Nanobody variants against the chaperone NapD

The target is NapD from Chitinibacteraceae, a chaperone for periplasmic nitrate reductase. The sequence used here may cover only one domain of the protein.

Target sequence: MNIFSLVIRAVPGQLDTVKAAVAAVPGVEIHVEHEGKLIITVEDVPGVRCTEMLTRIQNIPNVASATLAYEYCDEENAPPKTLKQEQ

Starting nanobody, 122 residues: QVQLVESGGALVQPGGSLRLSCAASGFFGFTLENRWYRQAPGKEREWVAGIRSRDGSTSYEDSVEGRFTISRDDARNTVYLQMNSLKPEDTAVYYCTKLVFYAAIGRPYEYWGQGTQVTVSS

Predicted structure:
Amino acid sequence: MNIFSLVIRAVPGQLDTVKAAVAAVPGVEIHVEHEGKLIITVEDVPGVRCTEMLTRIQNIPNVASATLAYEYCDEENAPPKTLKQEQ
Amino acid sequence: QVQLVESGGALVQPGGSLRLSCAASGFFGFTLENRWYRQAPGKEREWVAGIRSRDGSTSYEDSVEGRFTISRDDARNTVYLQMNSLKPEDTAVYYCTKLVFYAAIGRPYEYWGQGTQVTVSS
Repeated sequence: MNIFSLVIRAVPGQLDTVKAAVAAVPGVEIHVEHEGKLIITVEDVPGVRCTEMLTRIQNIPNVASATLAYEYCDEENAPPKTLKQEQ
Repeated sequence: QVQLVESGGALVQPGGSLRLSCAASGFFGFTLENRWYRQAPGKEREWVAGIRSRDGSTSYEDSVEGRFTISRDDARNTVYLQMNSLKPEDTAVYYCTKLVFYAAIGRPYEYWGQGTQVTVSS
């Protein structure tokens, strides 16, 4: 499993709108909402590159910034090649 | 003090069943995934099964698919591995793990239990 953590900053006054749009993105979980920021994780989604996911989130209306905080790569405990979440 | 405790390992005949439990305590981060691994004597550790917290999706190593079922009881903070149609090659120490995300530092950590012995022989 590959997981990215992001810090998302919303335009002031727009956090609830951004939160709703971010929550609709596949593979996203929102963990913390604090002072105009969201701290999220994004799990790997079949067929979507990390850069595409970052771009998609950055293009959500009223997102001021989306910063990659950490990339968790599970290569040493690699998930089975045949049981990834395709579809 | 975080802790994962496996239980339910036993000696069982081929074709038998066991249910392993993994009780978690003291965790304050967000769980991303729970897994089971096993290690037979003289062998490398191998992944067995996983369950994701986000959507409850499960995955299995090919040799156990259809025989083993991972499940989760959030109220008891416990993950289970139901093992059916056990074979001698399933003999191993079984470890549960928990991948926990800590938002304050923005990174996950994987925690390991101490293991429980499963022996399948006549």

The site lies mostly on the target's strands. It includes the nonpolar I3, V7, V32, I39 and A69, the aromatic H31, Y70 and Y72, the small polar S5 and T41, and the acidic E29 and E43. Loops add M1 and P79, and a helix adds D74. Numbering runs sequentially along each chain and follows no antibody scheme.

All structures and binding effects described here are computed predictions, and none is an experimental measurement. Each step alters the best design so far and is compared with it.

1. R54S replaces an arginine in the binder's CDR2 with a small, neutral serine. The starting design has no reliable placement on the target, so the arginine's partners are unknown. Predicted binding after the change is reduced. The variant cannot be placed reliably either, so no contact explains the loss, and R54 stays.

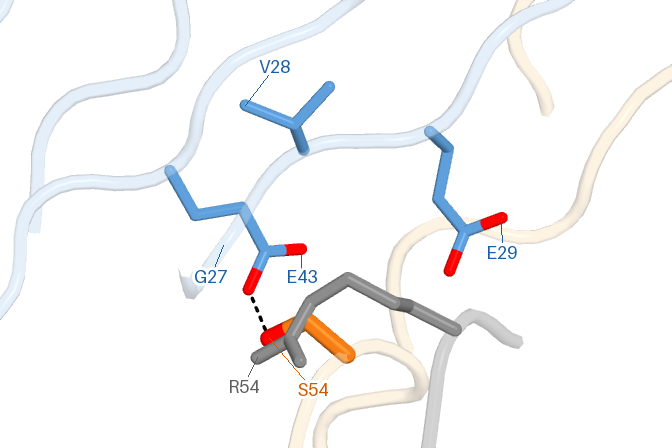
R54S, with the old side chain in gray, the new one in orange and target residues G27, V28, E29 and E43 in blue. Dashes in these pictures mark polar contacts in a single prediction; some don't hold up in repeat predictions, and the text doesn't count them.

2. A103P puts proline in place of a CDR3 alanine whose contacts are likewise unknown. Modeling suggests that the binder gains affinity. The complex now has a well-defined arrangement, with P103 against target V32 and I39. The ring suits these nonpolar side chains and may also stiffen the loop in a useful shape. The change is carried forward.

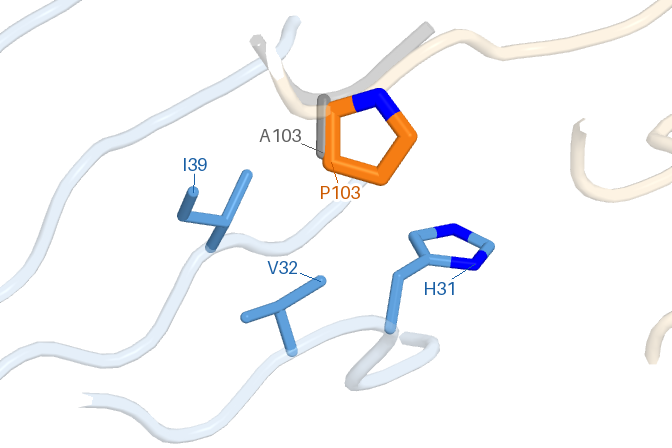
A103P with target residues H31, V32 and I39.

3. L99W enlarges a CDR3 leucine that rests against target Y72. Should the binder carry this change, its affinity is expected to fall. The variant no longer settles into a clear position, possibly because the indole is too bulky for the space beside the tyrosine. L99 stays.

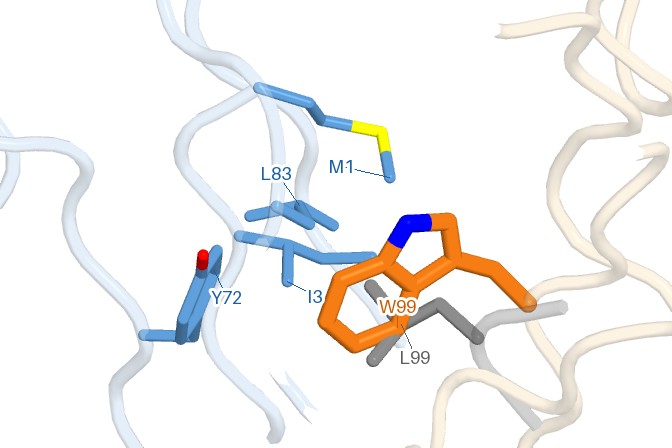
L99W with target residues M1, I3, Y72 and L83.

4. L32W puts tryptophan in CDR1, where leucine contacts target I3 and T41. For this variant, predicted binding deteriorates sharply. Its placement becomes uncertain, which suggests that so large a side chain fits poorly against these strands. The binder keeps L32.

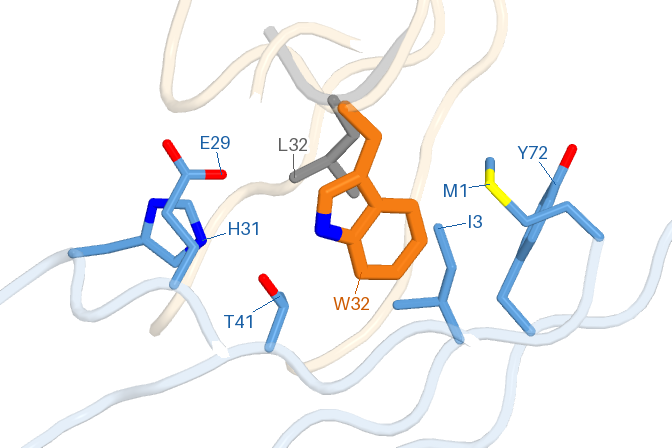
L32W, overlaid on the earlier design's pose, with target residues M1, I3, E29, H31, T41 and Y72.

5. G106L adds a side chain to a CDR3 glycine whose only contact is a backbone hydrogen bond to target S5. Computed binding improves greatly over the best design so far. The binder shifts, and the leucine keeps the hydrogen bond while reaching target V7, I39 and A69. Covering this hydrophobic patch, which glycine cannot do, is the likely source of the gain. L106 is carried forward.

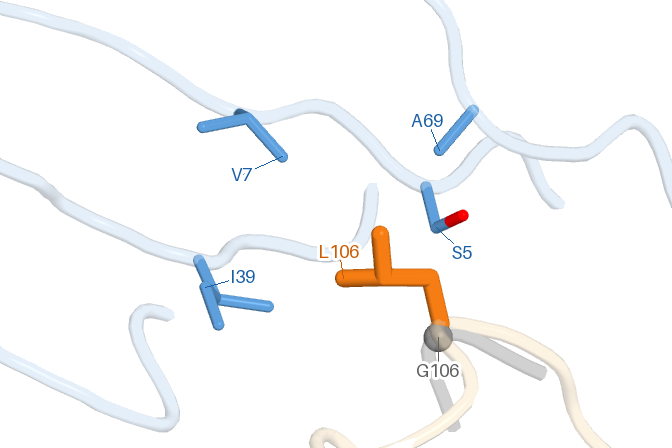
G106L with target residues S5, V7, I39 and A69.

6. L106I exchanges that leucine, which touches target V7, I39 and A69, for its isomer. The predicted effect on binding is strongly unfavorable. Isoleucine meets the same residues and keeps the backbone bond to target S5, so the contacts do not explain the result. Branching next to the backbone may strain the loop or worsen the fit. L106 stays.

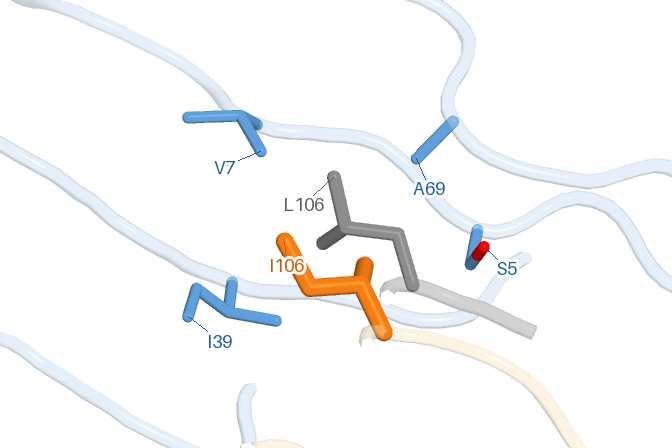
L106I with target residues S5, V7, I39 and A69.

7. F101T puts threonine in place of a CDR3 phenylalanine that lies across target S5, H31, I39 and T41. Modeled binding after the change is greatly reduced. The binder loses its defined position, probably because a short polar side chain cannot cover the surface that the ring spans. F101 is kept.

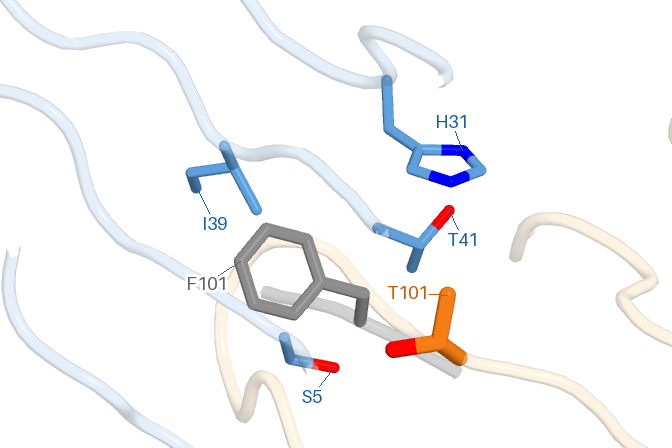
F101T with target residues S5, H31, I39 and T41.

8. L32V, R35K and R52T are made together. In CDR1, L32 contacts target I3 and T41, and R35 forms a salt bridge with target D74. In CDR2, R52 touches target M1 and pairs with target E43. Modeling suggests that the binder loses a great deal of affinity. In a shifted complex, V32 touches target M1 and I3, K35 keeps its salt bridge, and T52 retains only the M1 contact. Binder R54 leaves target E29, and binder E33 comes close to the like-charged target D74. The lost E43 salt bridge and T41 contact are plausible costs, but no single change can be blamed. None is kept.

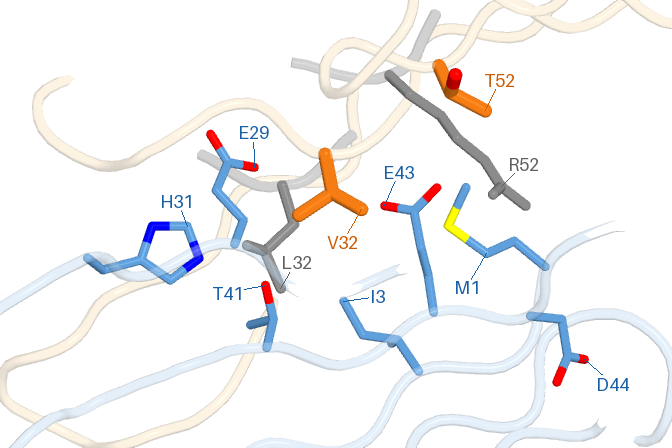
L32V and R52T with target residues M1, I3, E29, H31, T41, E43 and D44.

9. F30Y, R35I and L99I are combined. Beforehand, CDR1 residue F30 leans on target H31, R35 pairs with target D74, and L99 contacts target Y72. Should the binder carry all three, its affinity is predicted to fall steeply. The binder moves, with Y30 still against H31 and now hydrogen bonded to its backbone, and I99 still against Y72. I35 only grazes D74. Losing the salt bridge may outweigh the new bond, although the effects cannot be separated. The set is dropped.

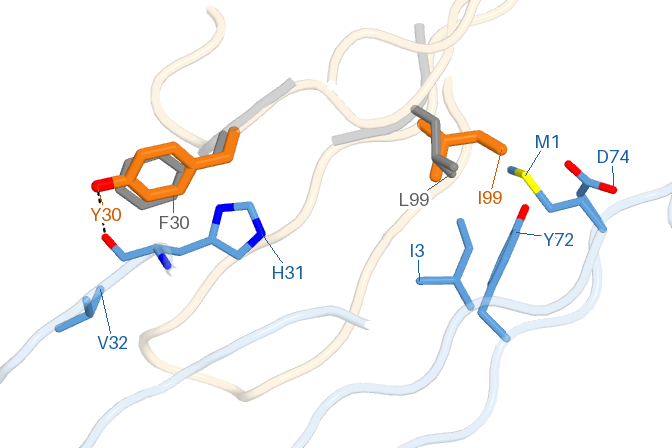
L99I and F30Y with target residues M1, I3, H31, V32, Y72 and D74.

10. E33Y in CDR1 comes with R107K and P108I in CDR3. E33 touches target M1, R107 lies against target Y70 and hydrogen bonds to it, and P108 contacts target Y70 and Y72. For this variant, predicted binding improves. Y33 keeps the M1 contact and adds packing and a hydrogen bond with target E43. K107 stays on Y70 without the hydrogen bond, and I108 reaches target I3 as well as both tyrosines. As the binder shifts, its E110 settles against target Y72, its R52 leaves target M1, and its R54 leaves target G27 and E43. Removing a negative charge near an acidic surface and extending nonpolar contact could both help, but the credit belongs to the set. All three are carried forward.

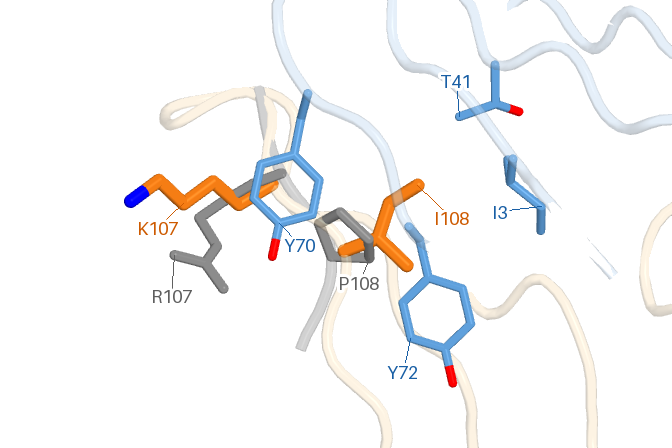
P108I and R107K with target residues I3, T41, Y70 and Y72.

11. F101L trades the ring that covers target S5, H31, I39 and T41 for a smaller hydrophobic side chain. Computed binding deteriorates relative to the best design so far. Leucine holds H31 and T41 but misses S5 and I39. New contacts of binder F30 with target V32 and binder W112 with target L83 do not compensate. Together with F101T, this suggests that the position needs the breadth of the ring, and F101 stays.

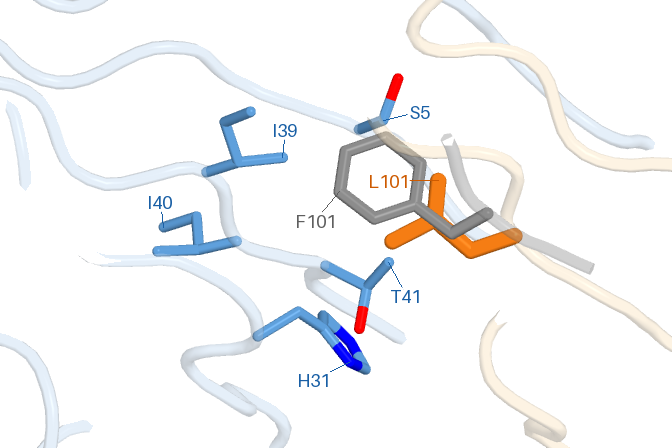
F101L with target residues S5, H31, I39, I40 and T41.

12. L106G removes the side chain that sits on target V7, I39 and A69. The predicted effect on binding is unfavorable. The backbone bond to target S5 survives, and in the shifted complex binder P103 picks up target I39, but the leucine's packing is gone. This supports the view that covering the patch matters. L106 is kept.

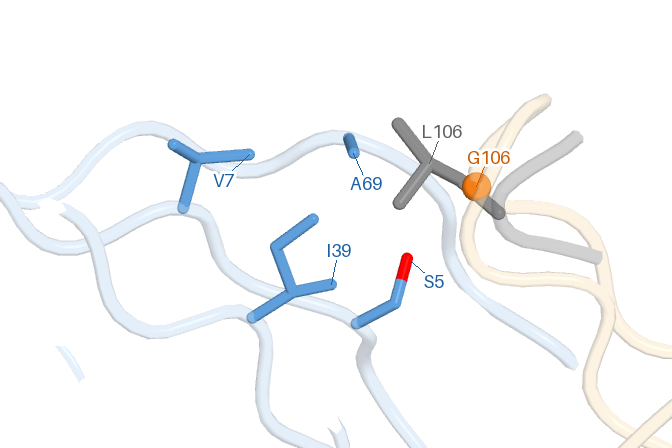
L106G with target residues S5, V7, I39 and A69.

13. L32F places an aromatic ring where leucine meets target I3 and T41. Predicted binding after the change is much reduced. Phenylalanine touches the same two residues, but the binder moves. Its R35 gains a hydrogen bond to target Y72, while Y33 loses its packing against target E43 and E110 its packing against Y72. As with tryptophan, extra bulk probably disturbs the surrounding fit. L32 stays.

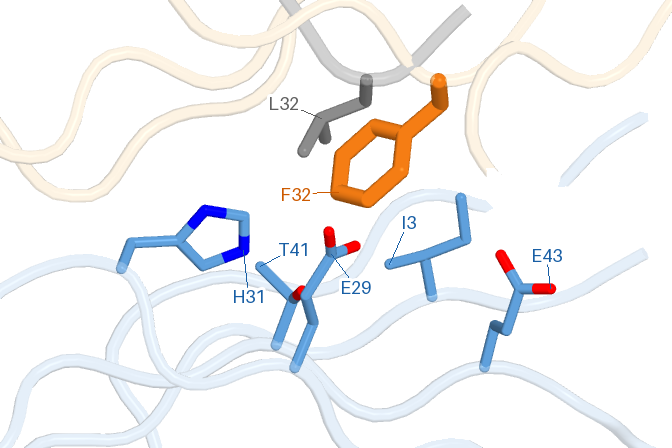
L32F with target residues I3, E29, H31, T41 and E43.

14. L99G removes the side chain that contacts target Y72. Modeling suggests a large loss of affinity. Glycine makes no lasting contact, and the interface rearranges. Binder Y33 leaves target E43 to hydrogen bond with Y72, binder E110 loses its own bond to Y72, and binder R54 reaches target G27. Since tryptophan also fares poorly here, a medium-sized hydrophobic residue seems to fit best. L99 is kept.

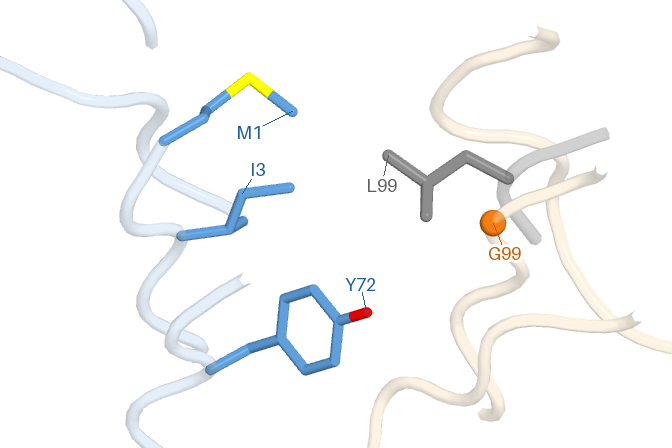
L99G with target residues M1, I3 and Y72.

15. R52M, R54K and K107S alter three basic residues. R52 lies against target E43 in a salt bridge, R54 contacts target E29, and K107 rests on target Y70. Should the binder carry these changes, its affinity is expected to fall sharply. In the shifted complex, M52 hardly reaches E43, K54 keeps E29 and hydrogen bonds to the backbone of target V28, and S107 still touches Y70. The lost salt bridge, shared with step 8, is a reasonable suspect, though neither step isolates it. None of the three is kept.

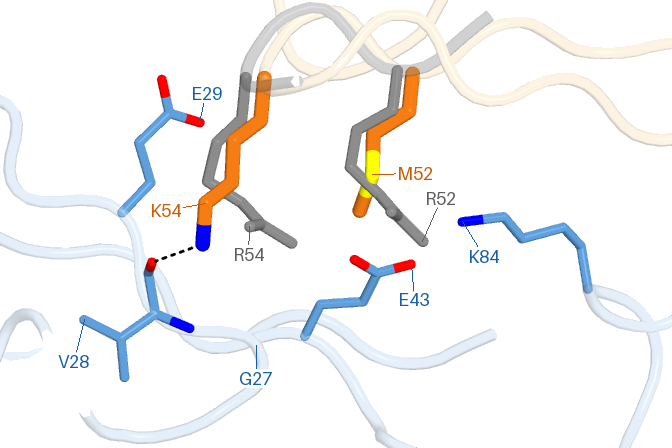
R54K and R52M with target residues G27, V28, E29, E43 and K84.

16. K107P puts proline in place of the lysine on target Y70. For this variant, modeled binding deteriorates greatly. Proline still contacts Y70, and binder E110 loses its packing against target Y72, which seems too little to explain so large an effect. Proline may force an unsuitable backbone shape between binder L106 and I108. K107 stays.

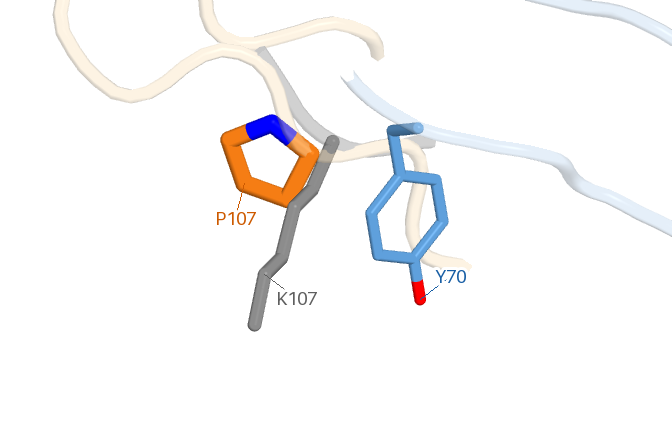
K107P with target residue Y70.

17. R35K, now alone, replaces the arginine that pairs with target D74. The predicted effect on binding is about neutral. Lysine keeps the salt bridge and adds a hydrogen bond to target Y72. Binder Y37 also bonds to D74, and binder W47 touches target N77. Either positive side chain appears to serve, which suggests that the loss in step 8 owes more to the other changes. With no clear gain, R35 stays.

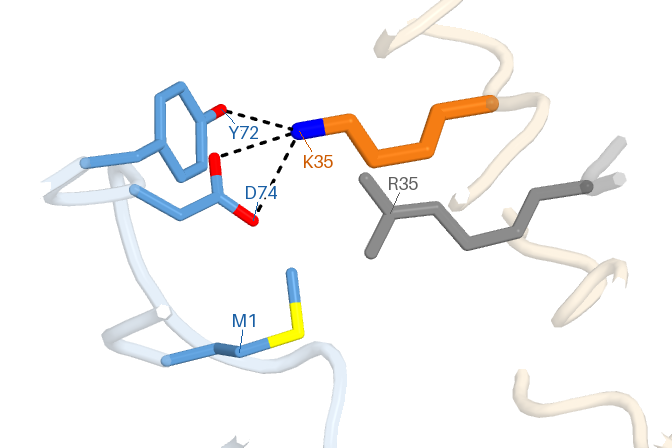
R35K with target residues M1, Y72 and D74.

The best design overall comes from step 10 and differs from the start by E33Y, A103P, G106L, R107K and P108I. It is predicted to bind far better than the starting nanobody, and its interface is modeled with confidence.

Final sequence: QVQLVESGGALVQPGGSLRLSCAASGFFGFTLYNRWYRQAPGKEREWVAGIRSRDGSTSYEDSVEGRFTISRDDARNTVYLQMNSLKPEDTAVYYCTKLVFYPAILKIYEYWGQGTQVTVSS

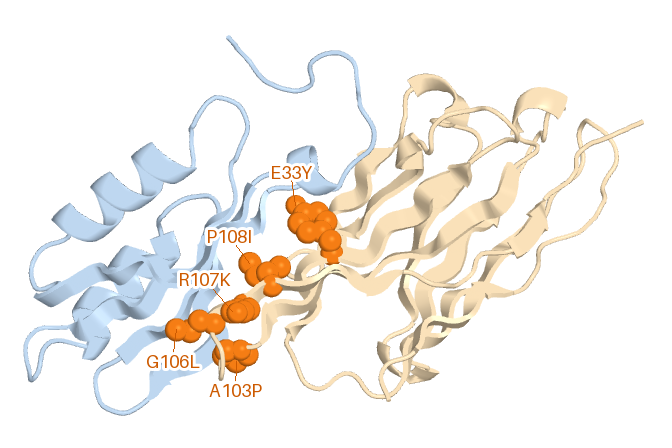
The whole final complex, with the target in pale blue, the binder in pale orange and the side chains that differ from the start as orange spheres.

The predictions favor a binder whose CDR3 covers the target's strands with closely fitted hydrophobic side chains. That means a broad ring at 101 over target S5, H31, I39 and T41, proline at 103 against target V32, and leucine at 106 on target V7, I39 and A69, with its backbone bonded to S5. Leucine is also preferred at 99, beside target Y72, and at CDR1 position 32, against target I3 and T41. Tyrosine at 33, lysine at 107 and isoleucine at 108 are favored as a group.

Around this core, the predictions favor positive charge facing the target's acids: arginine or lysine at 35 for D74, and arginine at 52 for E43, although these charges are only ever removed alongside other changes. They argue against aromatic bulk at 32, tryptophan or glycine at 99, smaller residues at 101, glycine or isoleucine at 106, and proline at 107. Side-chain shape appears to matter throughout, since a replacement can touch the same target residues and still be predicted to bind much more weakly.